User: The target is a DUF1822 family protein from Cyanobacteriota: MKPKFTTQLAWEQAQVLMQPALIRILDNIRQFLEESPWQGTYHETQVPVPGYQLYLELGHRTHSIDIWELCYQVCFLNYQSTHTPTEVREVEIDTSLFEEGELDWERLDEKAKSIVQQIFLNLQNE

The starting design is a 90-residue minibinder: NIMSKKAEKIIKKQVDFFKRAIKRLEKEGKKDLAEILKRMLAVLIRRVAEFDILDEKSAKILTNVLREQFEYLSKKYGDPELAESLKKEL

In silico complex, binder last:
Amino acid sequence: MKPKFTTQLAWEQAQVLMQPALIRILDNIRQFLEESPWQGTYHETQVPVPGYQLYLELGHRTHSIDIWELCYQVCFLNYQSTHTPTEVREVEIDTSLFEEGELDWERLDEKAKSIVQQIFLNLQNE
Amino acid sequence: NIMSKKAEKIIKKQVDFFKRAIKRLEKEGKKDLAEILKRMLAVLIRRVAEFDILDEKSAKILTNVLREQFEYLSKKYGDPELAESLKKEL
């Protein structure tokens, strides 16, 4: 998915959020995997764009998670994951992650944890 | 989309820094941190291509974000060289 921004401010907020969101997503995945029966491996993808997939395995059960789509779920409001990497979509920044124009690190940490936690809850409830 | 010459120079420095840092971390056996940087580099490349980073101001915003994140990573993973070398090179 290629995000389309309607304002310069939204674009700047996405730039501020993407790297911190990635780091929190990766840290949370590591922590939840350590307490989970699932085995996880990362695979680099190159086509159509550079990316990373997390492959989760438990016995015969397998899942694949797009790391960029998780970062988008953190950064954007009401983001629905897509399987169409070249899709262009208008996005809305989750401005609740900012307080008085500054990134709120605690809110970012909480949202990233919540998103990853829900993944592992969903796996548990299969 | 067309990026200014100044923005291109800043982004190239960031990419080159990531590549050198990843190689150092791999050589030192710090695989977990090296893998995080590889994923951050992929995000950087994808951001440049997809977010239309076009001017020097935009590239500098990205530099500031990287400084903050490398300070965070340096503390979390016990690698002070990562933050210090970024300050020297960027």
């Amino acid at each position: 998915m290629k995000p389309k921004f309607t304002t310069q401010l939204a674009w700047e907020q996405a730039q501020v959020l993407m790297q911190p969101a990635l780091i929190r997503i990766l840290d949370n995945i590591r922590q939840f995997l350590e307490e989970s029966p699932w085995q996880g491996t990362y695979h680099e993808t190159q086509v159509p764009v550079p990316g990373y997939q997390l492959y989760l395995e438990l016995g015969h059960r397998t899942h694949s998670i797009d790391i960029w789509e998780l970062c988008y779920q953190v950064c954007f409001l009401n983001y629905q994951s897509t399987h169409t990497p070249t899709e262009v979509r208008e996005v809305e920044i989750d401005t609740s992650l900012f307080e008085e124009g500054e990134l709120d690190w605690e809110r970012l940490d909480e949202k990233a944890k919540s998103i990853v936690q829900q993944i592992f809850l969903n796996l548990q409830n299969e | 989309n067309i990026m200014s010459k100044k923005a291109e120079k800043i982004i190239k420095k960031q990419v080159d820094f990531f590549k050198r840092a990843i190689k150092r971390l791999e050589k030192e056996g710090k695989k977990d941190l090296a893998e995080i940087l590889k994923r951050m580099l992929a995000v950087l490349i994808r951001r440049v291509a997809e977010f239309d980073i076009l001017d020097e101001k935009s590239a500098k915003i990205l530099t500031n974000v990287l400084r903050e994140q490398f300070e965070y990573l340096s503390k979390k993973y016990g690698d002070p060289e990562l933050a210090e070398s970024l300050k020297k090179e960027l």

Where do they meet?

Reply: Binder helices 2 and 3 and their connecting loop cover a mostly helical site. The target offers a hydrophobic surface that includes Met18, Leu22, Ile23, Leu26, Tyr42, Tyr52 and Trp68, with Trp11 and Glu12 toward one end and Arg24, Asp27 and Arg30 toward the other. All structures and outcomes here are computed predictions, plausible but untested by experiment.

User: How does p.Arg46Ile, in binder helix 2, fare?

Reply: It ranks worse than the start. Arg46 lies against target Val49 and Trp68, and a short, branched isoleucine may fail to reach them. The variant cannot be placed reliably, so that explanation is tentative.

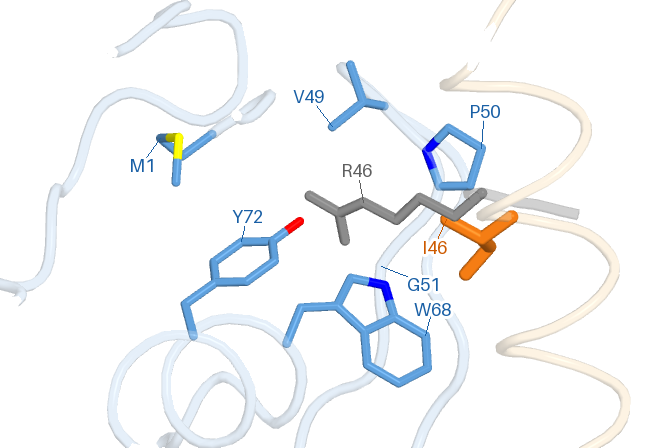
Close-up of p.Arg46Ile, with the old side chain gray, the new one orange and target residues, including Val49 and Trp68, blue. Throughout, dashed lines are the polar contacts of just the one model drawn; a bond that most other predictions lack is treated as absent in the text.

User: What about p.Tyr72His in helix 3?

Reply: This is predicted to destabilize the complex. Tyrosine covers target Ile23 and Arg24, whereas histidine meets Trp105 instead. Binder Lys76 also stops packing against target Asp27, and binder Tyr77 loses its hydrogen bonds to Asp27 and Arg30. The larger ring probably helps seat this end of the helix.

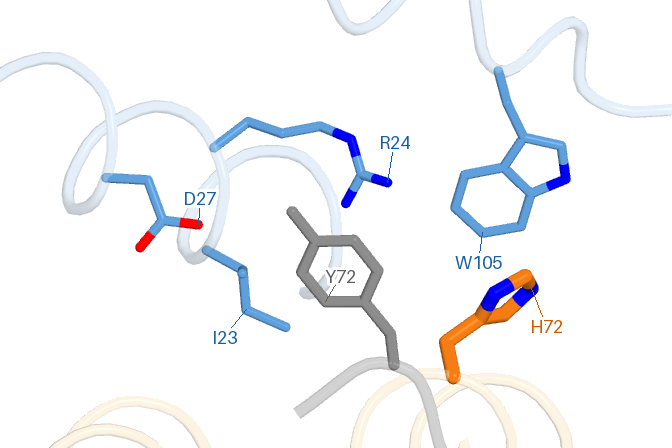
The p.Tyr72His edit beside target Ile23, Arg24, Asp27 and Trp105.

User: And p.Arg39Ile in helix 2?

Reply: It is predicted to bind far better and becomes the current lead. Isoleucine keeps arginine's contacts with target Leu26, Tyr42 and Tyr52 and adds Leu22. Binder Glu35 now meets target Tyr42, while binder Val43 leaves target Gln19. This patch of leucines and aromatic rings likely prefers a nonpolar partner, since burying a charge is costly.

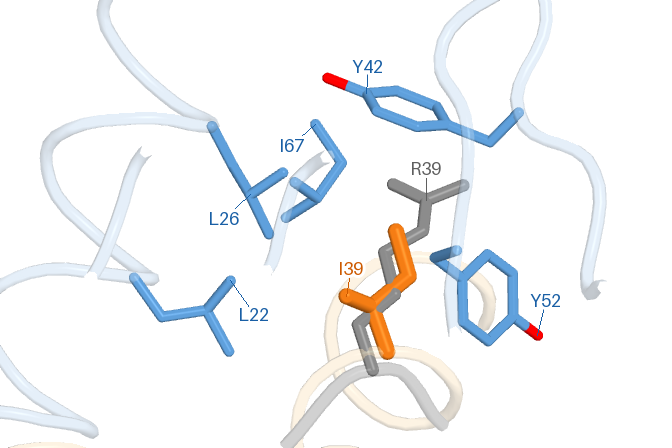
The p.Arg39Ile edit among target Leu22, Leu26, Tyr42 and Tyr52.

User: What does p.Asp32Glu do in the same helix?

Reply: The ranking hardly moves. Aspartate has no consistent partner in the current lead, while the longer glutamate forms a salt bridge with target Arg30. Competition from water may leave that pairing worth little.

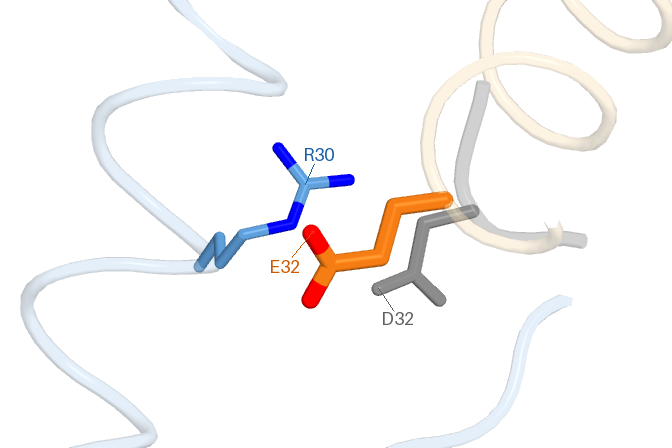
The p.Asp32Glu edit with target Arg30.

User: How about p.Val65Asn in helix 3?

Reply: It ranks level with the current lead. Valine's packing against target Val16 and Pro20 gives way to a hydrogen bond with the Val16 backbone, and binder Met40 loses its backbone hydrogen bond to target Gln19. These changes may roughly cancel.

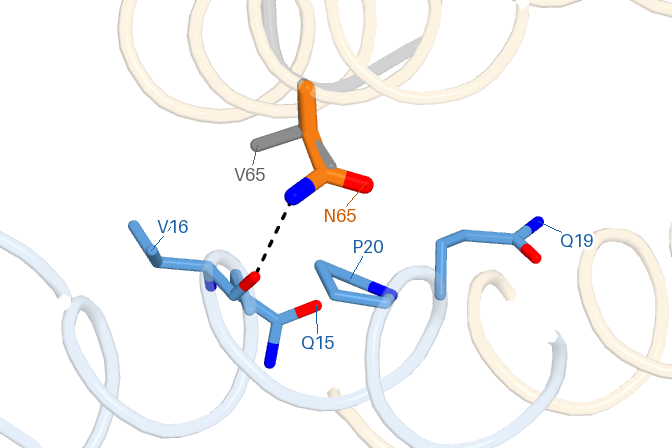
The p.Val65Asn edit near target Val16, Gln19 and Pro20.

User: And p.Ser58Ala, earlier in that helix?

Reply: Predicted binding is about the same. Both residues rest against target Trp11, suggesting that the hydroxyl is dispensable. Binder Tyr77 loses packing with target Arg30 at no evident cost.

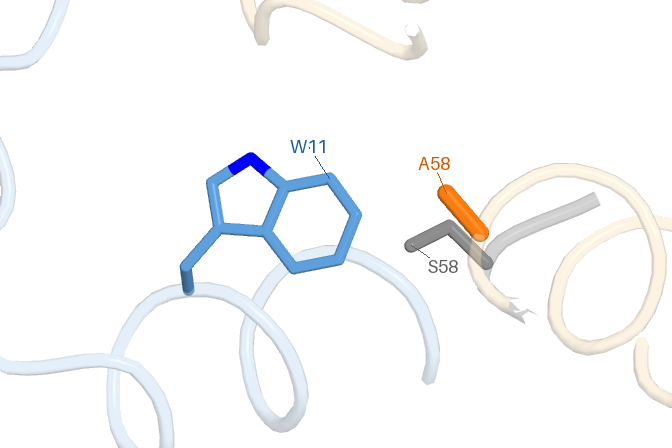
The p.Ser58Ala edit beside target Trp11.

User: What happens with p.Leu44His in helix 2?

Reply: It brings a predicted gain and joins Ile39 in the current lead. Leucine and histidine both only graze target Gln19. Elsewhere, binder Glu50 exchanges a hydrogen bond to target Tyr72 for packing against Trp68. These contacts do not clearly explain the gain.

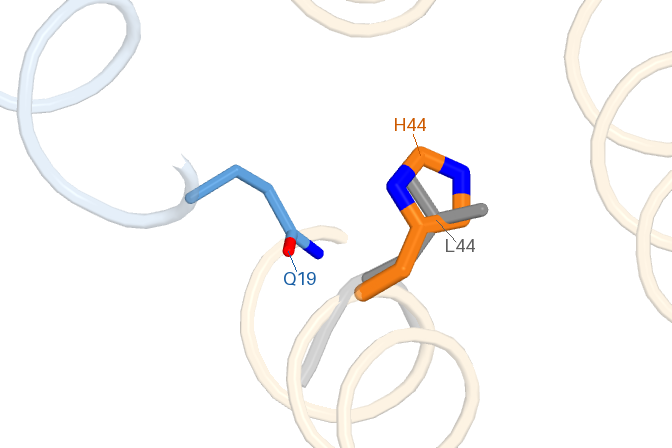
The p.Leu44His edit with target Gln19.

User: What about p.Arg47Glu, a turn further along?

Reply: This edit is predicted to stabilize the complex and is carried forward. Glutamate retains arginine's packing against target Met18 and Trp68 but loses its hydrogen bond to the Gln15 backbone. Binder Phe51 trades target Gln15 for Trp68, binder Ile53 picks up Gln15, and binder Asp52 forms a salt bridge with target Lys2. Removing the bulky, positive arginine may let these neighbours settle more favorably.

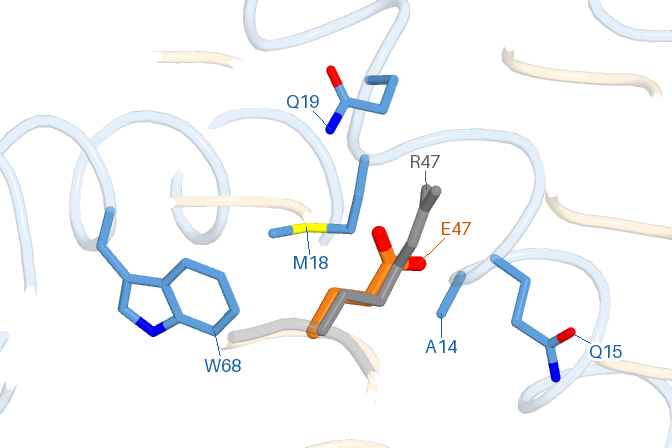
The p.Arg47Glu edit among target Gln15, Met18 and Trp68.

User: How does p.Asp55Phe, in the connecting loop, compare?

Reply: It ranks alongside the current lead. Either side chain only brushes target Trp11, so the added ring finds no substantial surface to cover.

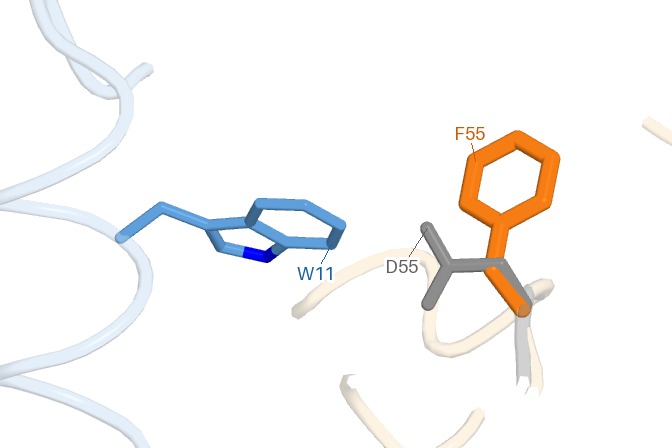
The p.Asp55Phe edit near target Trp11.

User: And p.Glu68Val in helix 3?

Reply: There is no clear predicted gain or loss. Valine sits against target Trp105, which glutamate scarcely reaches, but this extra nonpolar contact seems to count for little.

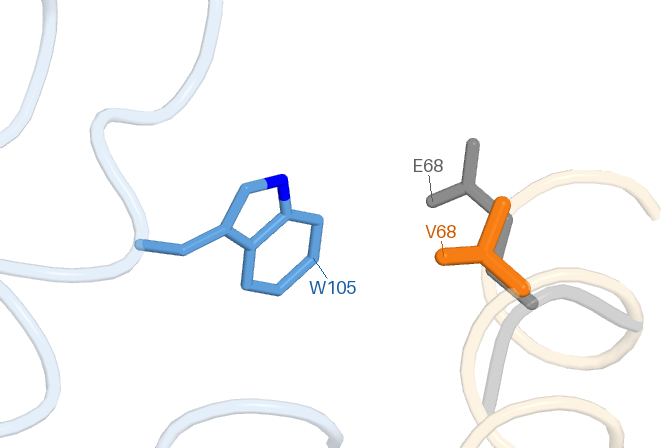
The p.Glu68Val edit beside target Trp105.

User: What does p.Val43Phe do in helix 2?

Reply: Predicted stability is essentially unchanged. Valine contacts target Leu22 and Trp68, and phenylalanine also reaches Tyr52, Ile67 and Cys71. However, binder Glu47, Glu50 and Phe51 all lose their packing with target Trp68, although Glu50 regains its hydrogen bond to target Tyr72. The ring appears to win contacts at its neighbours' expense.

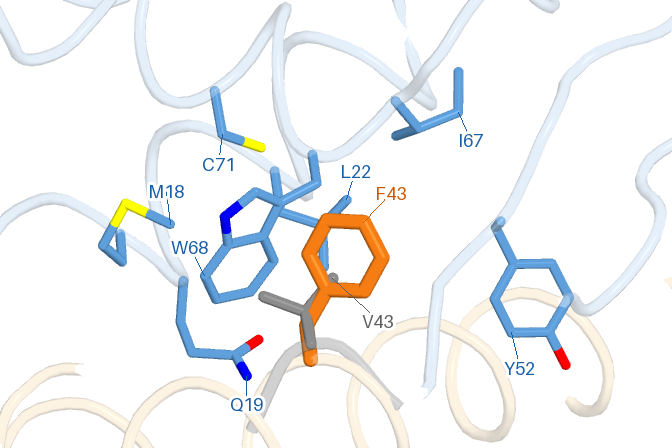
The p.Val43Phe edit among target Leu22, Tyr52, Ile67, Trp68 and Cys71.

User: What about p.Glu47Ser?

Reply: It ranks about even with the current lead. Serine keeps glutamate's contact with target Trp68 but loses Met18, and binder Ser58 comes away from target Trp11. A negative charge at position 47 therefore looks unnecessary.

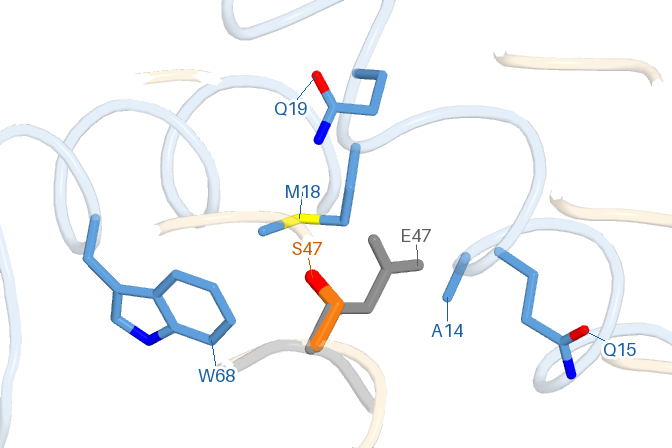
The p.Glu47Ser edit with target Met18 and Trp68.

User: And p.Ile39Met?

Reply: This variant is predicted to bind about equally well. Methionine holds target Leu26, Tyr42 and Tyr52 without isoleucine's Leu22 contact. That suggests the large gain over arginine comes from nonpolar character more than from reaching Leu22.

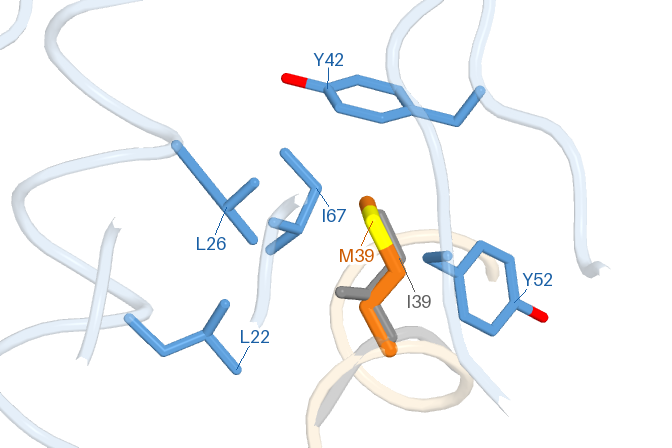
The p.Ile39Met edit among target Leu22, Leu26, Tyr42 and Tyr52.

User: How does p.Ile61Glu in helix 3 fare?

Reply: It makes little difference to the ranking. Isoleucine leans on target Glu12, whereas glutamate finds no lasting partner, and the salt bridge from binder Lys57 to Glu12 disappears. Like charges may be avoiding each other, but apparently little depends on these contacts.

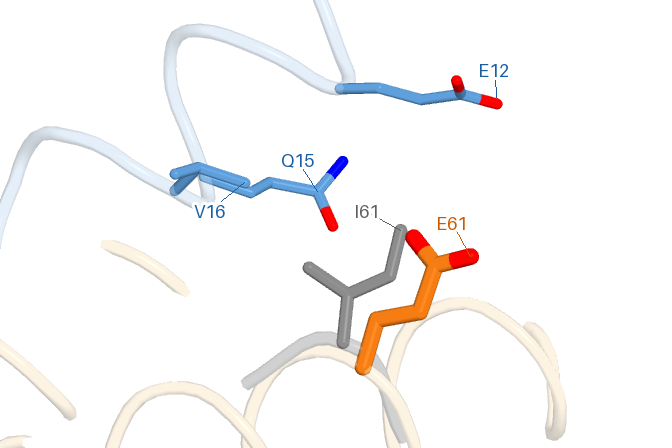
The p.Ile61Glu edit near target Glu12, Gln15 and Val16.

User: What happens with p.Asp52Ala in the loop?

Reply: Predicted binding holds steady. Alanine gives up the salt bridge to target Lys2 and merely skims Trp11. That bridge is thus unlikely to be the main reason for the gain from p.Arg47Glu.

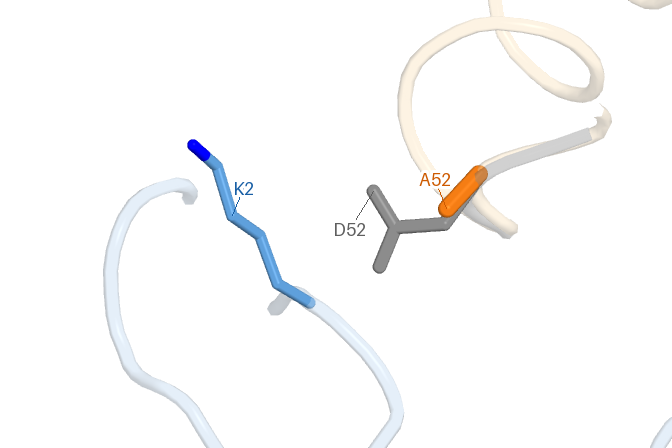
The p.Asp52Ala edit with target Lys2.

User: And p.Lys57Asn in helix 3?

Reply: The variant ranks much like the current lead. Lysine's salt bridge with target Glu12 dwindles to a glancing contact from the shorter, neutral asparagine, again suggesting that this charge pair is optional.

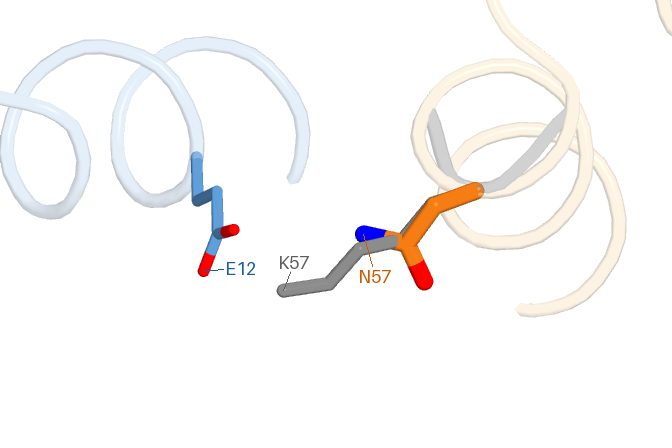
The p.Lys57Asn edit beside target Glu12.

User: What about p.Lys38Gly in helix 2?

Reply: No real change in stability is predicted. Both residues sit at the fringe of target Tyr52, so there is little contact to lose. Glycine generally weakens helices, though no penalty shows here.

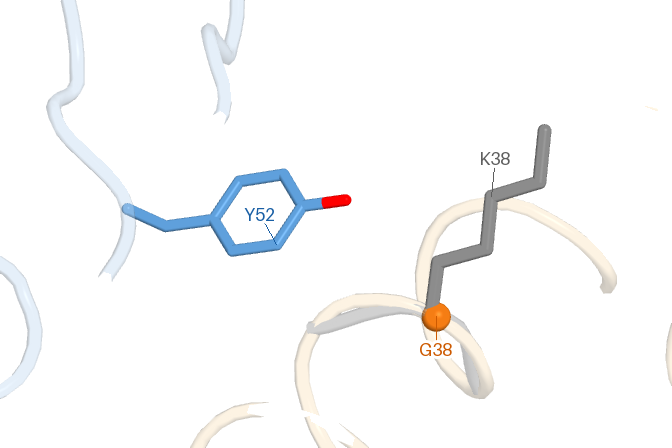
The p.Lys38Gly edit near target Tyr52.

User: How does p.Gln69Glu in helix 3 compare?

Reply: It is roughly a tie. The hydrogen bond to target Arg24 becomes a salt bridge, and packing with Gln19 and Pro20 persists, but the Ile23 contact goes. The new charge pairing may only offset the lost packing and the cost of shedding water.

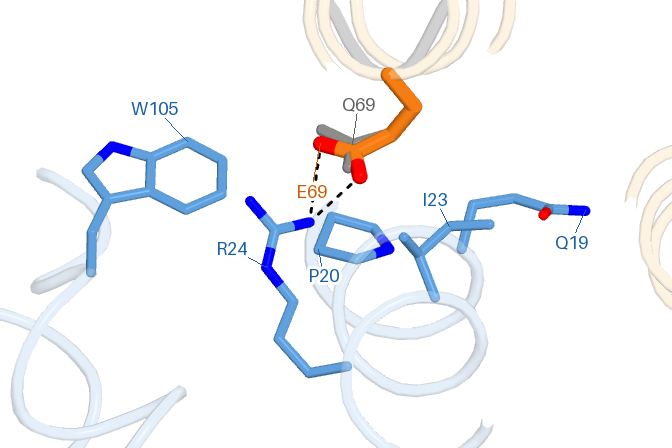
The p.Gln69Glu edit among target Gln19, Pro20, Ile23 and Arg24.

User: And p.Glu47Met?

Reply: It ranks neither better nor worse. Methionine lies against target Met18 and Trp68 as glutamate does, while binder Ser58 loses contact with target Trp11. With glutamate, serine and methionine all comparable, the earlier gain most plausibly comes from removing arginine.

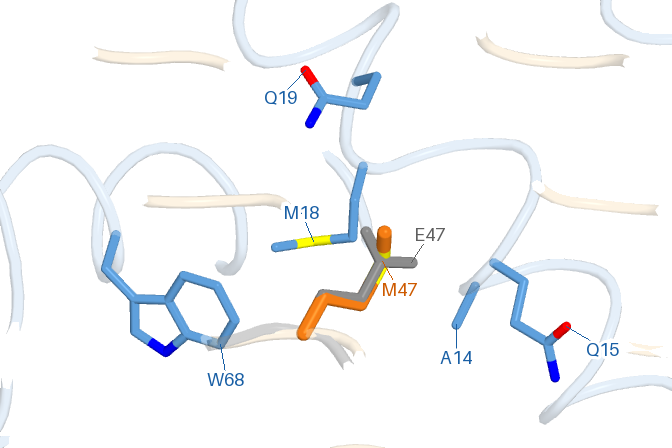
The p.Glu47Met edit beside target Met18 and Trp68.

User: Which design ranks best overall?

Reply: The one carrying p.Arg39Ile + p.Leu44His + p.Arg47Glu, which is predicted to bind far better than the start. Its sequence is: NIMSKKAEKIIKKQVDFFKRAIKRLEKEGKKDLAEILKIMLAVHIREVAEFDILDEKSAKILTNVLREQFEYLSKKYGDPELAESLKKEL

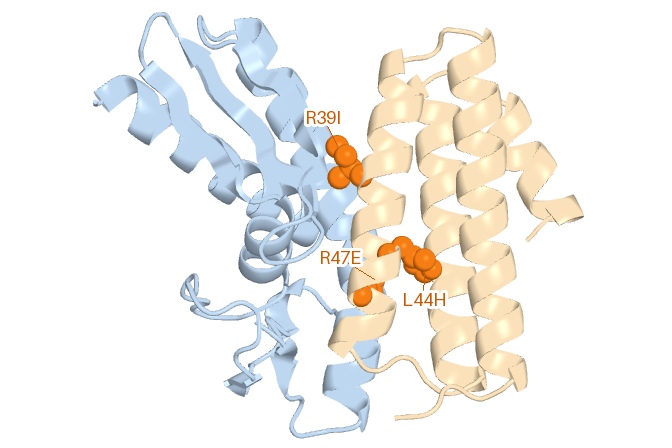
The whole final complex, with the target pale blue, the binder pale orange and the side chains that differ from the start as orange spheres.

User: What does this target want from a binder?

Reply: Above all, the predictions favor a nonpolar side chain, isoleucine or methionine, at binder position 39, facing target Leu26, Tyr42 and Tyr52. They prefer arginine to isoleucine at 46, against target Val49 and Trp68, and tyrosine to histidine at 72, against target Ile23 and Arg24. Position 47 accepts glutamate, serine or methionine, and histidine outranks leucine at 44 for unclear reasons.

The modelled interface also rests on binder residues that no variant tests. Met40 covers target Gln19, Leu22 and Ile23, Phe51 nestles among target Phe5, Met18 and Trp68, and Lys76 and Tyr77 make polar contacts with target Asp27.

The predictions argue against arginine at binder positions 39 and 47, and for caution in shrinking 46 or 72. They give little reason to add bulk at 43 or to pursue individual salt bridges to target Lys2, Glu12 or Arg30, which come and go with scarcely any change in rank.